A tyrosine on a helix, with a cluster of arginines a few turns along, marked the surface at the centre of this story. It belonged to CdhR, an HTH-type transcriptional regulator from Amycolatopsis, and the binder was a nanobody. Every structure and outcome here was predicted, and none came from a measurement.

The target sequence was: MTTFLVSHRHNYWDVLQESVDLVPSRAIREATRLIESRPDHQHSVASLAHAVGVSVRVLERGFRRYLDITPHNYLRDVRLRRARQDLEVSVPDAVTVAEVARRHGFFHFGRFAATYRDRFDEAPSDTLRRAGELFG

The nanobody began as: QVQLVESGGGLVQAGGSLRLSCAASGSISLLNIMGWYRQAPGKQRELVAAIIGRRRTFYADSVKGRFTISRDNAKNTVYLQMNSLKPGDTAVYYCNLLDIQGEDGDNYWGQGTQVTVSS

The two are predicted to dock like this:
């Protein structure tokens, strides 16, 4: 199975790319790569559009069409995921939720907690407590 | 690293329904394309359905209208609802995750779950 899958890896990619409506355009993939590589950077929709060589309208349309999310909310999602990863490996007595939130660009802690709960179906304090239980 | 665990396969009579689940471990981006492939004995593995983001989907012509893929991003889980099953749907069903931002061809595969549709 593994040998067969390796030999057909290129073919699966080609099949998905022939379904033009599913795989995001190069500009969208590059914009997401910029966000993912530097989530702490002060990206704007304008700076992202400029960096990947498209208009703001094209960038926003692409994010909506392919990902059903705005570029701003995509950046927020990346930061939330990074914050969750940080919480999952943290020792509860060594850090606070507020410290982790600030590290990942969230400076309004009530908003962070609400947005986090909406995304992950738990509070950030629950994630931190669960991490401590795995080590406690 | 991503690990995929499928469940929900089994034996069902023609016309019946099954729901497959695939839980992914690890850090999952909205850019990951998750999907289901199937392989019947003596045939090549074929794409059945795929989803990117929350709702952007693809279906093979042979399953359109009968199968529905969905995704719960909070639980990192993708589902395949299979209705009006036919004996020709008998196959091993594999969950796949394609990381479109990784190095080309970064695919992750589950171990597969057998679906058998009796006439």
């Amino acid at each position: 199975m593994t040998t067969f899958l390796v030999s057909h890896r290129h073919n699966y990619w080609d099949v998905l790319q022939e379904s033009v409506d599913l795989v995001p355009s190069r500009a969208i993939r590059e914009a997401t790569r910029l966000i993912e590589s530097r989530p702490d950077h002060q990206h704007s929709v304008a700076s992202l559009a400029h960096a990947v060589g498209v208009s703001v309208r094209v960038l926003e349309r692409g994010f909506r069409r392919y990902l059903d999310i705005t570029p701003h909310n995509y950046l927020r999602d990346v930061r939330l995921r990074r914050a969750r990863q940080d919480l999952e490996v943290s020792v509860p007595d060594a850090v606070t939720v507020a410290e982790v939130a600030r590290r990942h660009g969230f400076f309004h802690f009530g908003r962070f907690a609400a947005t986090y709960r909406d995304r992950f179906d738990e509070a950030p304090s629950d994630t931190l407590r669960r991490a401590g239980e795995l080590f406690g | 690293q991503v690990q995929l665990v499928e469940s929900g396969g089994g034996l069902v009579q023609a016309g019946g329904s099954l729901r497959l689940s695939c839980a992914a471990s690890g850090s999952i981006s909205l850019l990951n394309i998750m999907g289901w492939y199937r392989q019947a004995p003596g045939k090549q593995r074929e794409l059945v359905a795929a989803i990117i983001g929350r709702r952007r989907t693809f279906y093979a012509d042979s399953v359109k209208g009968r199968f529905t893929i969905s995704r719960d991003n909070a639980k990192n889980t993708v589902y395949l609802q299979m209705n009006s099953l036919k004996p020709g749907d008998t196959a091993v069903y594999y969950c796949n995750l394609l990381d479109i931002q990784g190095e080309d061809g970064d695919n992750y595969w589950g171990q597969g779950t057998q679906v058998t549709v009796s006439s």

Numbering ran sequentially along each chain, with no antibody scheme. In each round a script edited the parent, meaning the best design so far.

Round one changed the nanobody's isoleucine 33 to valine in CDR1, glycine 53 to glutamate in CDR2 and glycine 105 to glutamine in CDR3. The parent had no reliable placement on the target, so its contacts were unknown. The edits were predicted to destabilize the complex. The variant also lacked a clear placement, leaving the cause open.

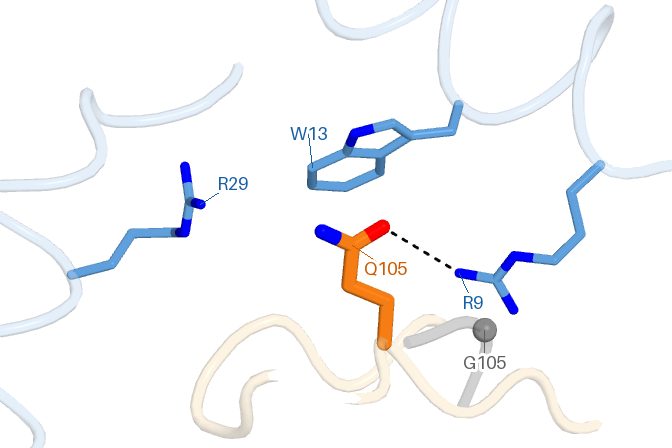
Glycine 105 to glutamine, with the old residue gray, the new one orange, and target Arg9, Trp13 and Arg29 blue. Each close-up shows one of several predicted models, with close polar atoms joined by dashes; a bond that most other predictions lack is treated as absent in the text.

Round two took leucine 31 to phenylalanine, threonine 57 to serine and isoleucine 100 to valine, again one per CDR and with no known contacts. Destabilization was predicted here too, with no dependable structure to explain it.

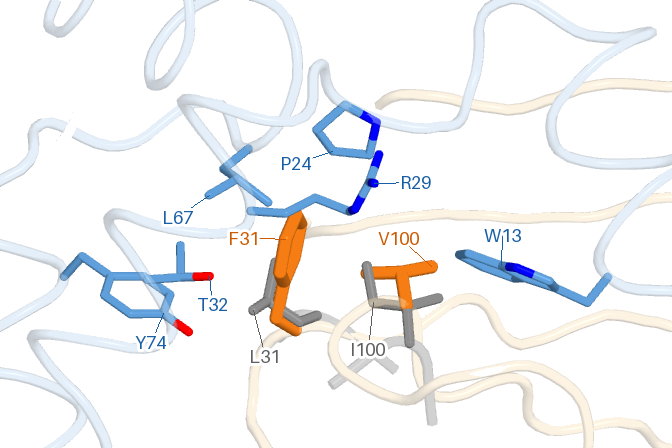
Leucine 31 to phenylalanine and isoleucine 100 to valine, with target Trp13, Pro24, Arg29, Thr32, Leu67 and Tyr74.

Round three changed phenylalanine 58 to serine in CDR2 of the same unplaced parent. This was predicted to stabilize the complex, and the variant became the parent. The nanobody now had a defined position, with its Ser58 against target Val20 and Leu22. Perhaps the large ring had obstructed that approach.

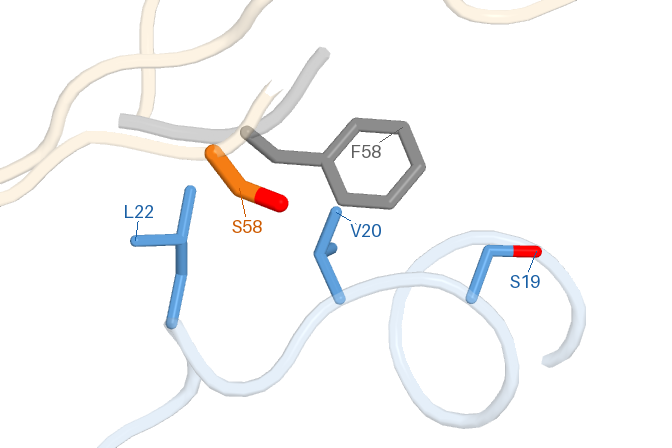
Phenylalanine 58 to serine, with target Ser19, Val20 and Leu22.

Round four changed glutamine 101 to leucine in CDR3. The glutamine had hydrogen-bonded to target Thr32 and rested against Arg33. The prediction was a more stable complex, so the edit was kept. Leucine lay against target Arg29, Thr32 and Arg33, and binder Leu31 gained contact with target Pro24. The carbon stems of the arginines plausibly suited a nonpolar neighbour.

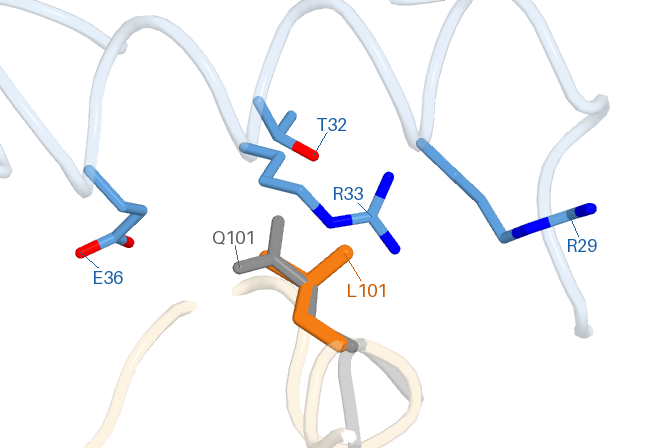
Glutamine 101 to leucine, with target Arg29, Thr32, Arg33 and Glu36.

Round five combined serine 27 to histidine and isoleucine 28 to valine in CDR1 with isoleucine 51 to alanine in CDR2. The serine had hydrogen-bonded to target Arg81 and touched Gln85. The first isoleucine had grazed target Arg81 and Arg119, and the second Leu22. Together the edits were predicted to destabilize the complex greatly. No trustworthy placement survived, and no single edit could be blamed.

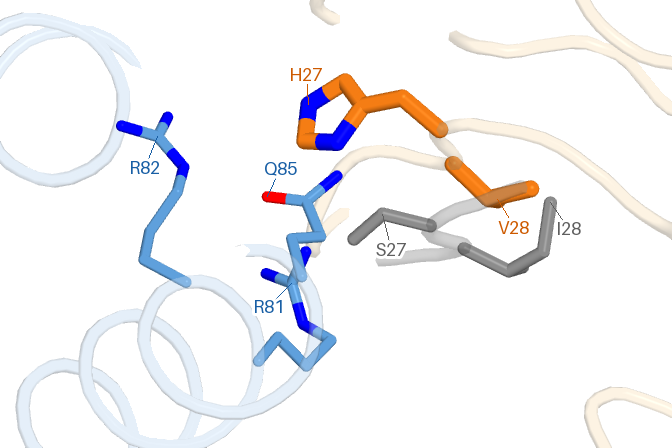
Serine 27 to histidine and isoleucine 28 to valine, overlaid on the parent's pose, with target Arg81, Arg82 and Gln85.

Round six tried leucine 31 to phenylalanine alone. This CDR1 leucine had nestled among target Pro24, Thr32 and Leu67. Strong destabilization was predicted, and the nanobody's position became uncertain. The space was probably too tight for a rigid ring.

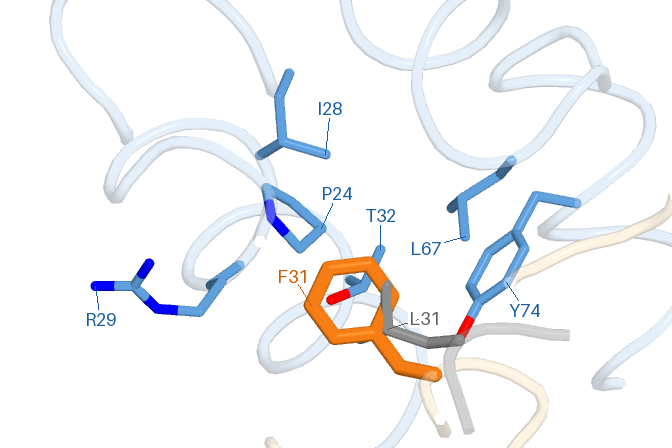
Leucine 31 to phenylalanine, with target residues including Pro24, Thr32, Leu67 and Tyr74.

Round seven changed asparagine 96 to valine at the base of CDR3, where the asparagine had just brushed target Val15. The edit was predicted to destabilize the complex. Valine made no lasting contact, binder Ser27 lost its bond to target Arg81, and binder Leu101 left target Thr32. These distant losses suggested that the asparagine had helped support the loops.

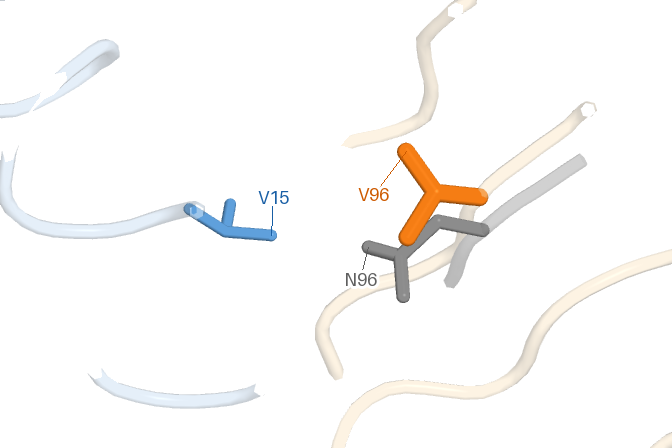
Asparagine 96 to valine, with target Val15.

Round eight took serine 27 to valine, replacing the side chain that had bonded to target Arg81 and touched Gln85. A much less stable complex was predicted. Valine only skimmed Gln85, and the nanobody shifted, gaining contacts at target Tyr12, Trp13 and Glu36 while losing others at Val15, Leu22 and Arg29. Removing the hydroxyl may have released an anchor with nothing to replace it.

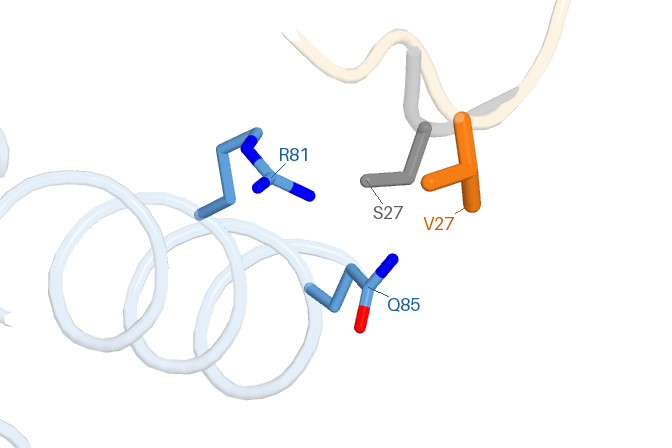
Serine 27 to valine, with target Arg81 and Gln85.

Round nine changed serine 29 to aspartate in CDR1. The serine had hydrogen-bonded to target Glu36 and Tyr74. This was predicted to destabilize the complex severely, and no convincing arrangement remained. The likely cause was repulsion between the new carboxylate and Glu36.

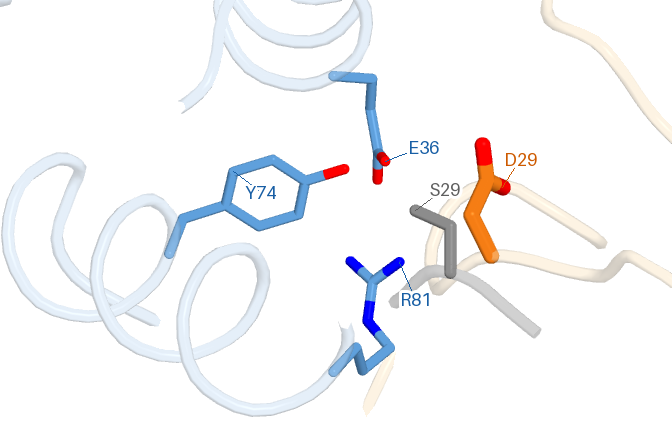
Serine 29 to aspartate, with target Glu36, Tyr74 and Arg81.

Round ten changed serine 29 to phenylalanine, starting from those same bonds to target Glu36 and Tyr74. The edit was predicted to destabilize the complex, though less than aspartate. The ring leaned on Glu36, while binder Ser27 lost hold of target Arg81 and Gln85. The added packing apparently did not repay the lost hydrogen bonds.

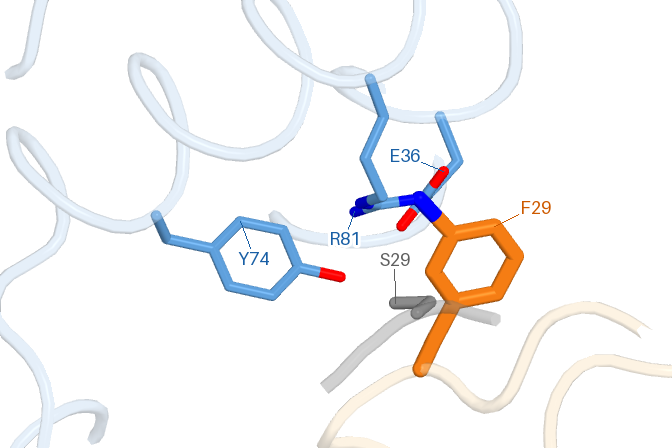
Serine 29 to phenylalanine, with target Glu36, Tyr74 and Arg81.

Round eleven brought isoleucine 28 to arginine, isoleucine 33 to leucine and leucine 101 to tyrosine. On the target, the first had grazed Arg81 and Arg119, the second had pressed on Leu22, and the third had covered Arg29, Thr32 and Arg33. The set was predicted to destabilize the complex sharply. Without a reliable structure, the cause stayed unresolved.

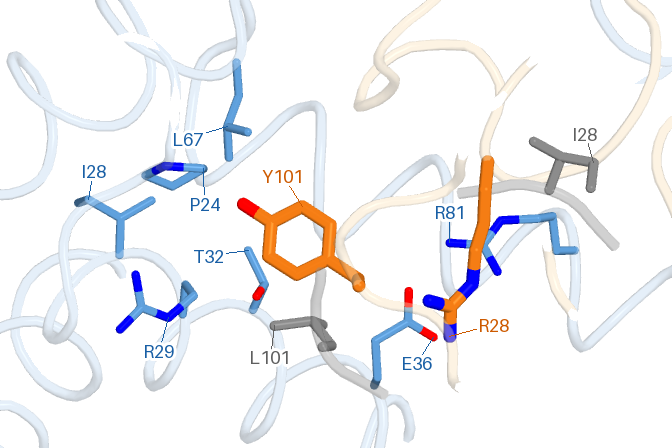
Leucine 101 to tyrosine and isoleucine 28 to arginine, with target residues including Arg29, Thr32, Glu36 and Arg81.

Round twelve changed leucine 31 to serine, at the spot bordered by target Pro24, Thr32 and Leu67. Stabilization was predicted, making this the new parent. Serine hydrogen-bonded to target Tyr74. In the binder's framework, Tyr37 bonded to the backbone of target Val15, and the backbones of binder Arg45 and Leu47 bonded to target Gln17, although CDR3 lost packing on target Val15 and Arg33. Taken with the phenylalanine result, this suggested that a small polar residue fitted best.

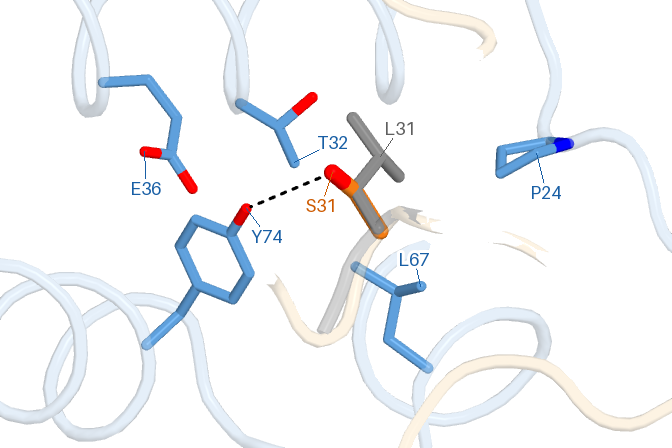
Leucine 31 to serine, with target Pro24, Thr32, Glu36, Leu67 and Tyr74.

Round thirteen combined serine 27 to arginine, serine 29 to tyrosine and leucine 101 to asparagine. In this parent, the first serine had bonded to target Arg81 and Gln85, the second to Glu36 and Tyr74, and the leucine had touched Thr32 and Glu36. The trio was predicted to stabilize the complex and was carried forward.

The arginine lay against target Arg82 despite their shared charge. The tyrosine spanned target Glu36, Val78 and Arg81 and hydrogen-bonded to Arg82, something phenylalanine's ring could not offer. The asparagine bonded to target Thr32 and Glu36 and touched Arg33. The CDR1 backbone gained bonds to target Arg81 and Gln85, and binder Ser31 gained one to target Glu36. Meanwhile binder Tyr37 and Arg45 lost their recent bonds, and binder Leu30 left target Tyr74. The new polar network probably outweighed those losses, but the credit belonged to the whole set.

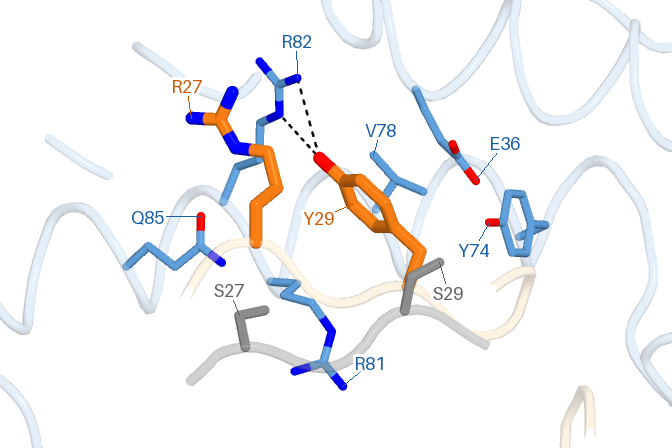
Serine 29 to tyrosine and serine 27 to arginine, with target Glu36, Tyr74, Val78, Arg81, Arg82 and Gln85.

Round fourteen changed asparagine 101 to aspartate, replacing the amide bonded to target Thr32 and Glu36. A large destabilization was predicted. Aspartate formed a salt bridge with target Arg29, but the earlier bonds vanished, binder Ile100 moved from target Pro24 to Val23, and binder Tyr29 left target Arg81. A carboxylate, unable to donate hydrogen bonds, was presumably pushed away by Glu36.

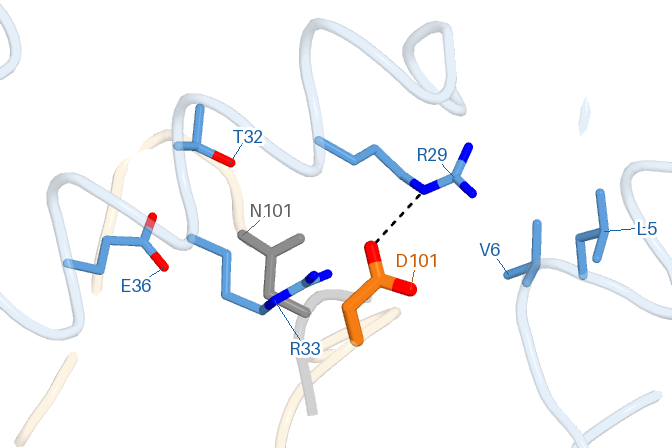
Asparagine 101 to aspartate, with target residues including Arg29, Thr32, Arg33 and Glu36.

Round fifteen joined isoleucine 52 to phenylalanine in CDR2 with asparagine 101 to leucine and glycine 105 to isoleucine in CDR3. On the target, the isoleucine had touched Leu22, Pro24 and Leu67, the asparagine had bonded to Thr32 and Glu36, and the glycine had brushed Tyr12. These edits were predicted to destabilize the complex heavily. The ring added target Tyr66, the leucine touched target Arg29 and Thr32 without hydrogen bonds, and the new isoleucine found no consistent partner. Binder Tyr29, Ser31 and Ile33 each lost some packing. Crowding and lost polar bonds may both have contributed.

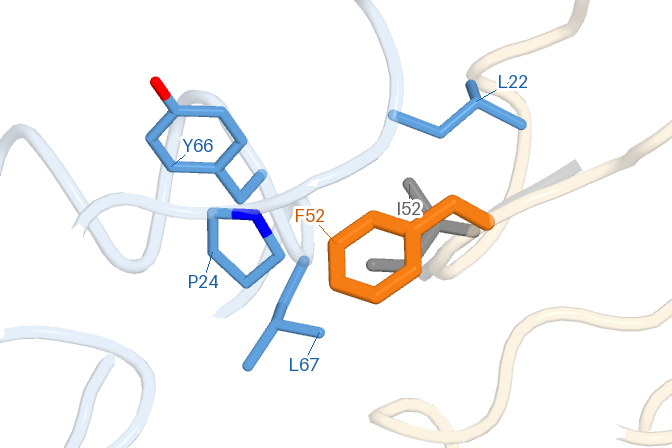
Isoleucine 52 to phenylalanine, with target Leu22, Pro24, Tyr66 and Leu67.

The best design was therefore the one from round thirteen, predicted to form a far more stable complex than the start. It carried serine 27 to arginine, serine 29 to tyrosine, leucine 31 to serine, phenylalanine 58 to serine and glutamine 101 to asparagine.

Its sequence was: QVQLVESGGGLVQAGGSLRLSCAASGRIYLSNIMGWYRQAPGKQRELVAAIIGRRRTSYADSVKGRFTISRDNAKNTVYLQMNSLKPGDTAVYYCNLLDINGEDGDNYWGQGTQVTVSS

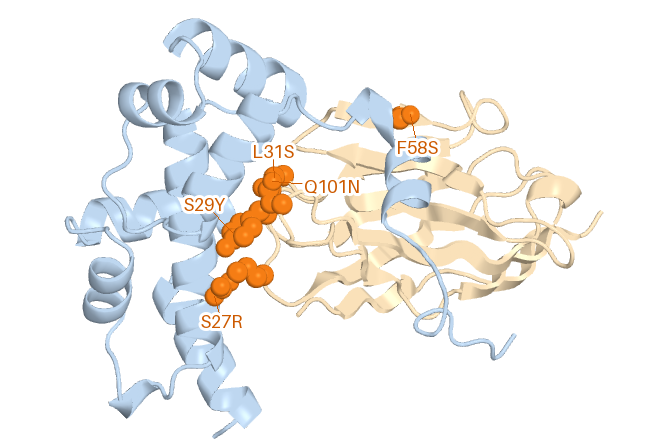
The whole final complex, with the target pale blue, the binder pale orange and the side chains that differ from the start as orange spheres.

So what did this target want? In the binder's CDR1, the predictions favored a small hydroxyl side chain at 31, facing target Glu36 and Tyr74, and a backbone able to bond to target Arg81 and Gln85. As a group, they favored arginine at binder position 27, a hydrogen-bonding ring at 29 and a neutral amide at 101. Aliphatic binder residues at 33, 52, 98 and 100 covered the nonpolar surface around target Val15, Leu22, Pro24 and Leu67, helped by a small residue at binder position 58, while binder Arg55 paired with target Asp68. The predictions disfavored phenylalanine at binder positions 29, 31 and 58, valine at 27 and 96, and aspartate at 29 or 101, where it would have faced the target's Glu36.